The surface that the binder covers on its target, the glycine cleavage system H protein from Apibacter, spans strands, loops and a short stretch of helix, with acidic side chains set among hydrophobic ones. The binder is a 94-residue miniprotein that meets it with two helices. All structures and binding effects here come from computation, not measurement.

Target sequence: MNIPSELLYSSKHIWIKIEGVTAHIGITDYAQKQLGDIIYVDINCIGGKLKIDEVFGTLEAIKTVSDLFMPINGKVLELNQELENLPTLVNTDPYGKGWIIKIELQDTTIDHLFNAEKYKELVN

Starting binder: NDALEYFKKEDKYVEKKMYKVAAFFRKKERFIRKFFARQEALLKKLNPDDPAAKEFKKFANEILNALKIKRRKFIKKFRKQLKKIDRIIAKLER

In silico complex, binder last:
Amino acid sequence: MNIPSELLYSSKHIWIKIEGVTAHIGITDYAQKQLGDIIYVDINCIGGKLKIDEVFGTLEAIKTVSDLFMPINGKVLELNQELENLPTLVNTDPYGKGWIIKIELQDTTIDHLFNAEKYKELVN
Amino acid sequence: NDALEYFKKEDKYVEKKMYKVAAFFRKKERFIRKFFARQEALLKKLNPDDPAAKEFKKFANEILNALKIKRRKFIKKFRKQLKKIDRIIAKLER
């Protein structure tokens, strides 16, 4: 199970890659394995400011539907348009091409997030 | 066991249909988004203050929401079928 050391993680299995004042967000390798193949990615919050734990979208897999919970306060800047045609990128490359949203950070509070070691303990 | 193999095959067939239905709705939704974005851009070029651009966007969102509801209904029906098949498989493996 892949847990990159440079990312931050939420208890809802969302990874965050902070890049200055912006961040990329997706689901972890653990989460995509639990859900199975993704058939539809439903995000309709472009331009919205969302708070921690607000739902920013849903993932529809073959056997289940999962809500996506915002891991940090942020304004949604863009969606990964490649997921429109190839939603299984979330499964095959969850930390790379399978990113889901890009956000603008609204504050610098990250104390609630897990580093890779802490997240590994959570899913182990 | 012929019955077990039959239901495992049905399970995969239902999954294949779900992929196909999802792909159909993704393609249709993409077409609608592109069509209305193009019309909105043309209207703003001719008259930047024209309220018709707002009305096209509203109408596009209504169509997209209706398609989302239809898609979710079809996928839910297939999930119910999968659940029934999985229960039969579990009983047969016992």

Each round edits the working design, the best so far, and is compared with it. Edits belong to the binder, and the residues they contact belong to the target.

What happens with Arg26Asp in the first helix and Arg71Met in the second? The pair is predicted to weaken binding greatly. Arg26 had hydrogen-bonded to the backbone of Ile39 and Glu84, and Arg71 had formed a salt bridge with Glu60. The variant cannot be placed reliably, so its contacts are unknown, but losing positive charge against an acidic surface is a plausible cause.

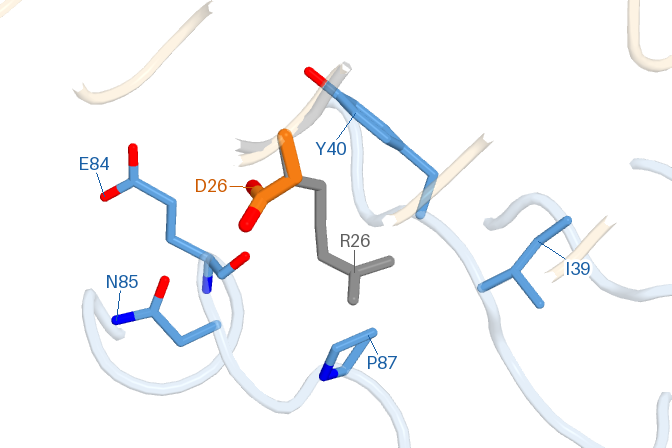
Arg26Asp, laid onto the earlier pose near Ile39, Tyr40 and Glu84, with the old side chain gray, the new one orange and target residues blue. Each close-up shows one of several predicted models, with close polar atoms joined by dashes; the discussion ignores those that don't recur across predictions.

How does Lys34Arg fare, in the first helix? Predicted binding is essentially unchanged. The lysine had no lasting contact, while the arginine forms a salt bridge with Glu84. An exposed ion pair may gain little over contact with water, and the edit is not kept.

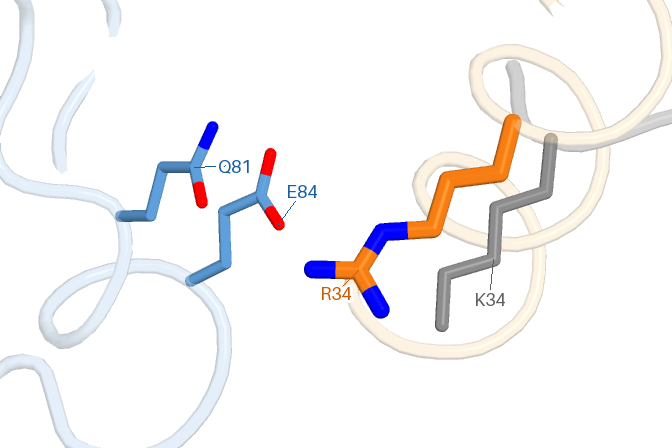
Lys34Arg with the target's Gln81 and Glu84.

What about Arg72Leu with Leu82Trp, both in the second helix? The variant ranks lower. Leu72 rests against Glu60 but cannot make the arginine's salt bridges to Asp42 and Glu60 or its hydrogen bond to Thr58. Trp82 lies against Ile62 and Lys63, where leucine only grazed Ile62, but that apparently fails to compensate.

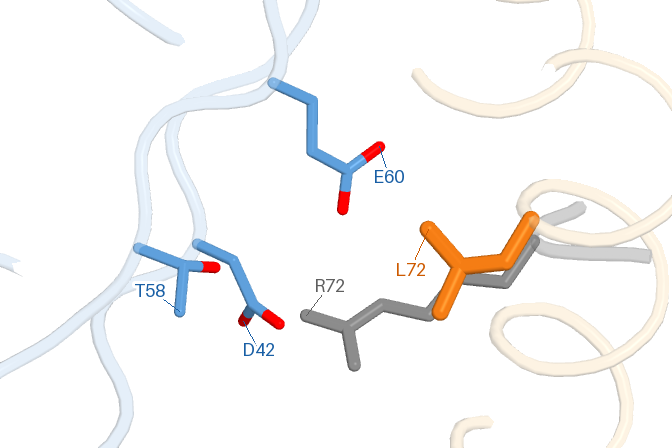
Arg72Leu with the target's Asp42, Thr58 and Glu60.

And if Arg26Met comes with Arg72Gln? Together they are predicted to impair binding. Met26 touches Tyr40 and Glu84 without the backbone hydrogen bonds, and Gln72 merely brushes Glu60. The binder's Arg33 also loses its salt bridge to Glu84. Long neutral side chains seem poor substitutes, though the two effects cannot be separated.

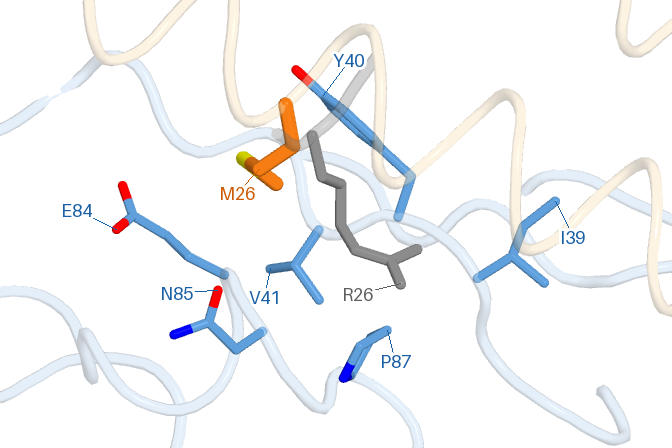
Arg26Met with the target's Ile39, Tyr40 and Glu84.

What follows from Asp11Tyr in the first helix and Lys68Arg in the second? This variant is predicted to bind more tightly and becomes the working design. Tyr11 just reaches Lys63, where aspartate had no stable contact. Arg68 stays against Asp42 without the lysine's salt bridge, while the binder's Arg71 gains one to Asp42. That rearrangement may help, as may removing a negative charge, but neither edit can take the credit alone.

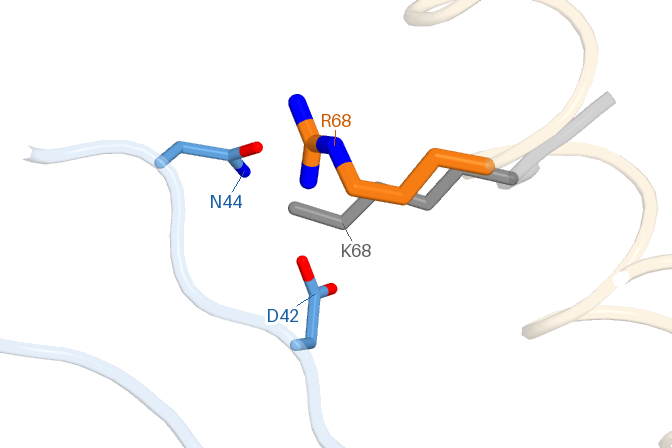
Lys68Arg with the target's Asp42 and Asn44.

Does Glu29Asp, in the first helix, make a difference? The predicted effect is about neutral, so Glu29 stays. The shorter acid keeps the hydrogen bond to Tyr40 but no longer lies against it, and the binder's Arg68 gains a salt bridge to Asp42. Either length seems able to accept the tyrosine's hydrogen bond.

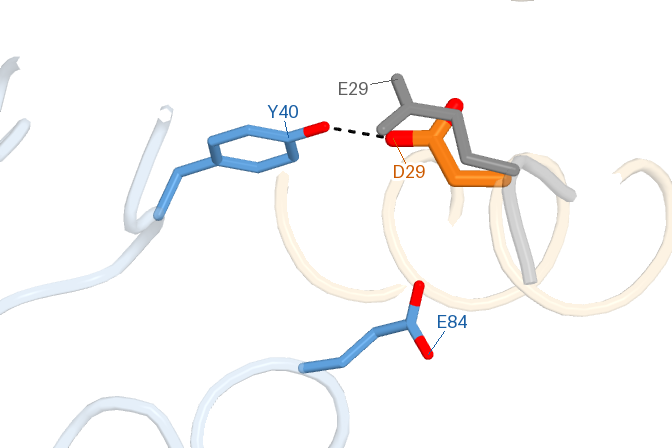
Glu29Asp with the target's Tyr40 and Glu84.

Where do Tyr11Phe and Arg33His, both in the first helix, leave the design? It ranks lower. Phe11 sits more closely against Lys63, but His33, shorter and mostly uncharged, loses the salt bridge to Glu84 and finds no regular partner. That loss may outweigh the closer fit.

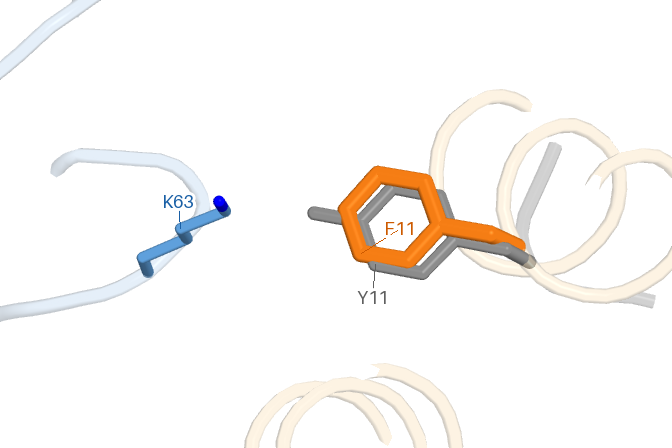
Tyr11Phe with the target's Lys63.

What do Ala22Pro and Arg68Glu do together? They are predicted to impair binding severely. Pro22 keeps the contact with Ile39 and adds Tyr40, but proline tends to distort a helix, and the binder's nearby Arg26 and Glu29 lose hydrogen bonds to Ile39 and Tyr40, respectively. Glu68 brings a negative charge close to Asp42 and Glu60. Distortion and repulsion could each contribute.

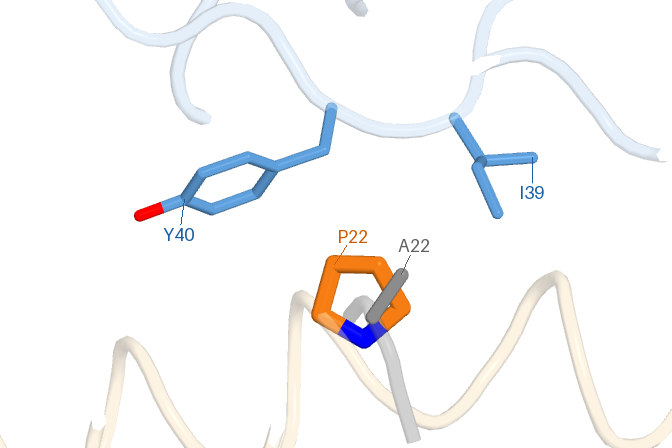
Ala22Pro with the target's Ile39 and Tyr40.

How do Arg68Lys and Arg79Ile fare, in the second helix? The pair is predicted to strengthen binding, and both edits enter the working design. The restored Lys68 forms a salt bridge with Asp42. Ile79 gives up the arginine's hydrogen bonds to the backbone of Ala61 and Ile62 but still lies against Lys63 and Thr64, and the binder's Arg71 and Arg72 settle against Glu60. Closer seating at the acidic patch may explain the gain, although the first helix loses some contact with Ile62.

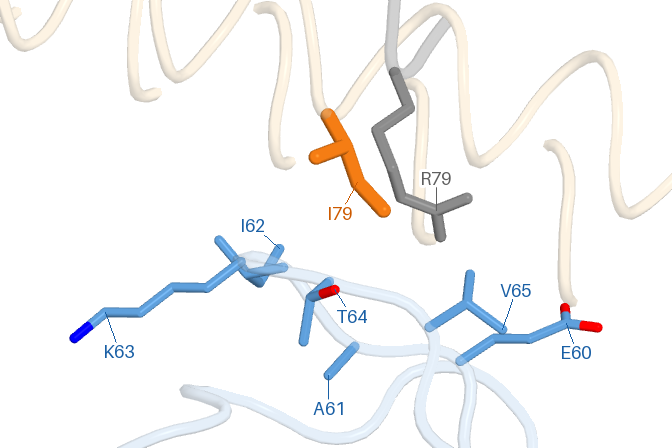
Arg79Ile with the target's Ala61, Ile62, Lys63 and Thr64.

What comes of Glu15Gly in the first helix with Lys68Phe? The predicted effect is strongly negative, and no trustworthy bound arrangement emerges. Glu15 had only skimmed Ile62, while Lys68 had paired with Asp42. Glycine can loosen a helix and phenylalanine offers an acid no charge, so either could be responsible.

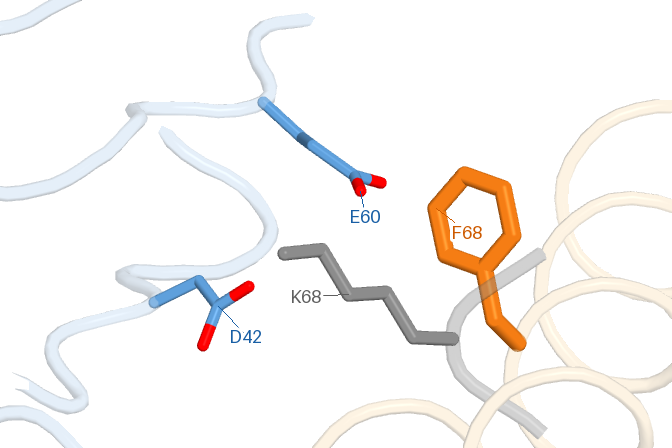
Lys68Phe with the target's Asp42 and Glu60.

What does Arg26Tyr do by itself? It is predicted to weaken binding. The ring touches Tyr40 and Glu84, but the backbone hydrogen bonds to Ile39 and Glu84 disappear. The binder shifts, its Tyr19 moving toward Ile38 while its Met18 leaves Ile62 and its Ala22 leaves Ile39. This suggests that the arginine helps hold the first helix in register.

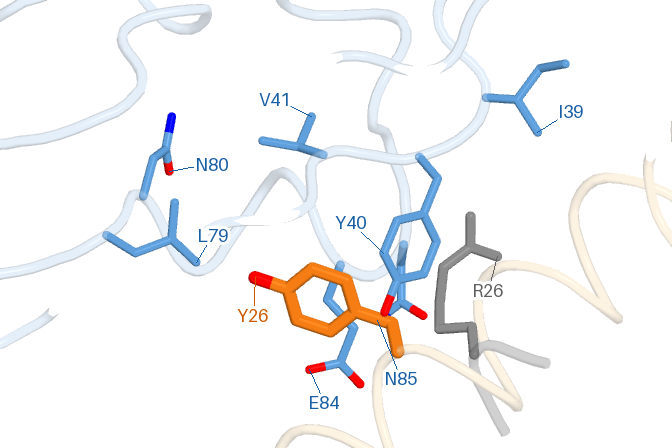
Arg26Tyr with the target's Ile39, Tyr40 and Glu84.

And Arg26Gln, with Lys83Arg in the second helix? This variant is predicted to bind more weakly. Gln26 hydrogen-bonds to the backbone of Val41 in place of Ile39 and Glu84, and the binder's Met18 and Ala22 again lose contacts. Arg83 gives up the lysine's faint touch on Lys63. A different backbone partner apparently does not replace the original ones.

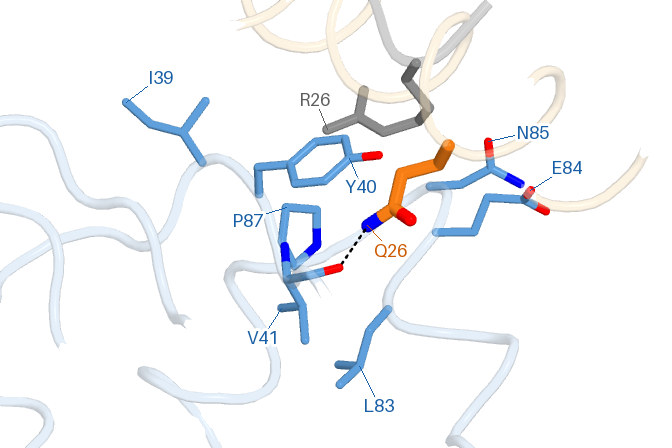
Arg26Gln with the target's Ile39, Tyr40, Val41 and Glu84.

What is the effect of Arg30Ser, in the first helix? It is predicted to improve binding and joins the working design. Arg30 had a salt bridge to Glu84 and a hydrogen bond to Asn85, whereas serine sits against Glu84 and hydrogen-bonds to it. The binder's Arg26 regains contact with Tyr40 and Pro87, and its Glu29 with Tyr40. The small side chain may give its neighbors room to settle.

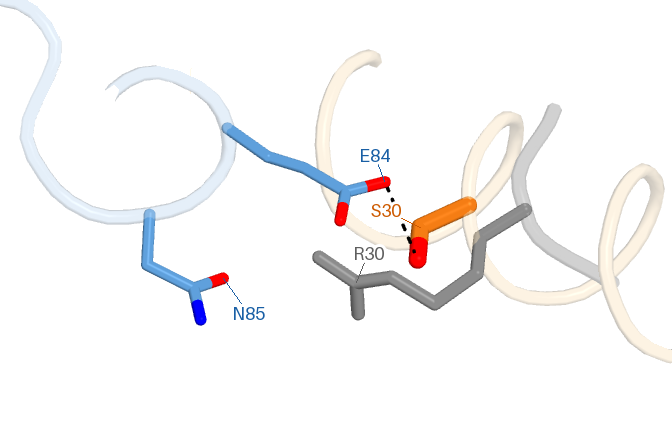
Arg30Ser with the target's Glu84 and Asn85.

How do Glu55Ala and Ile75Phe turn out, in the second helix? The variant ranks far lower. Position 55 has no persistent target contact before or after. Phe75 keeps the isoleucine's contact with Ile39 and reaches Glu60, while the binder's Arg72 loses Val65. The ring may crowd the acidic patch, but these modest changes do not explain so large a drop.

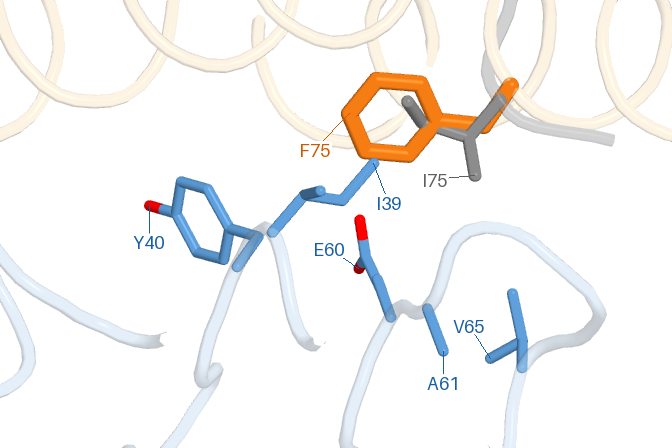
Ile75Phe with the target's Ile39, Tyr40 and Glu60.

What does Arg26Tyr do now that Ser30 is present? The predicted effect is negative. Tyrosine again exchanges the backbone hydrogen bonds for contact with Tyr40 and Glu84. The binder slides, loosening its hold on Ile39 and Ile62 and bringing its Glu15 near the like-charged Asp37. The preference for arginine thus survives the change at position 30.

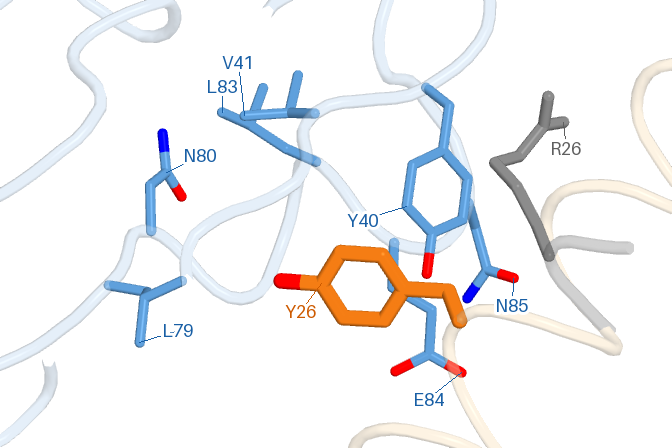
Arg26Tyr with the target's Tyr40, Val41 and Glu84.

What about Met18Phe in the first helix with Ile79Arg? The pair is predicted to bind much more weakly. Phe18 touches Ile39 and Ile62, as methionine did, and Arg79 adds hydrogen bonds to the backbone of Ala61, Ile62 and Thr64. However, the binder's Arg71 loses its salt bridge to Asp42, and its Arg72 the hydrogen bond to Thr58. The larger side chains may ease the binder away from the acidic patch.

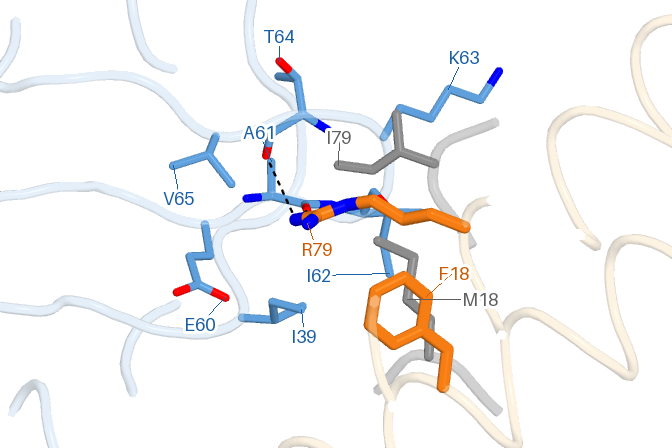
Met18Phe and Ile79Arg with the target's Ile39, Ala61, Ile62 and Thr64.

And when Ile79Arg accompanies Arg26Tyr? The combination ranks lower. Tyr26 spreads over Tyr40, Glu84 and Pro87, hydrogen-bonding to the backbone of Val41 and Leu83 instead of Ile39 and Glu84. Arg79 again bonds to the loop backbone, while the binder's Arg71 loses close contact with Glu60. Since Arg26Tyr alone also ranks lower, the share due to Arg79 is unclear.

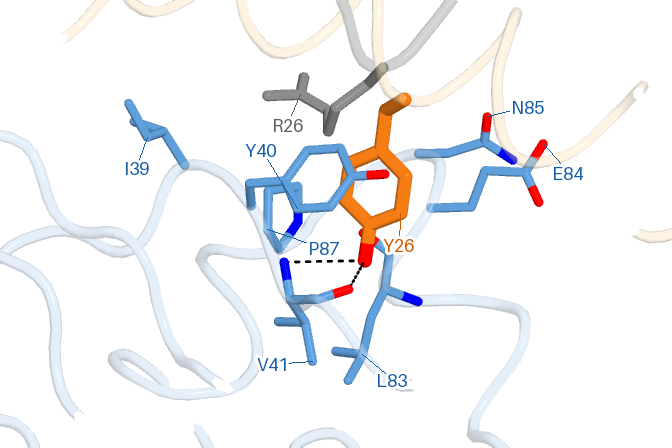
Arg26Tyr with the target's Tyr40, Val41, Leu83, Glu84 and Pro87.

The best design overall carries Asp11Tyr, Arg30Ser and Arg79Ile, with position 68 back at lysine. It ranks far higher than the starting binder, and its interface is predicted with confidence.

Final binder: NDALEYFKKEYKYVEKKMYKVAAFFRKKESFIRKFFARQEALLKKLNPDDPAAKEFKKFANEILNALKIKRRKFIKKFIKQLKKIDRIIAKLER

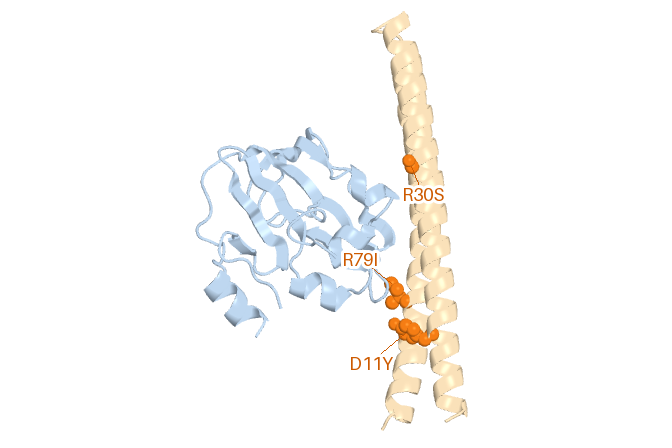
The final complex, target pale blue and binder pale orange, with side chains that differ from the start as orange spheres.

What does this target want from a binder? The predictions favor positive side chains at binder positions 68, 71 and 72, facing the target's Asp42 and Glu60, and an arginine at 26 that reaches the backbone of Ile39 and Glu84. Around the target's Tyr40 and Glu84 they favor hydrogen-bonding partners: an acid at 29, a small serine at 30 and arginine at 33. The binder's Met18, Tyr19, Ala22 and Ile75 cover the target's Ile39, and Ile79 lies against Lys63 and Thr64. The evidence for Tyr11 and Ile79, like much of that for the charged cluster, comes from paired edits.

The predictions discourage replacing Arg26 and, more tentatively, removing or reversing charge beside the acidic patch, putting proline or glycine into the first helix, or placing phenylalanine at 18 or 75. Extra contacts appear to be worth little when they unseat the ones already there.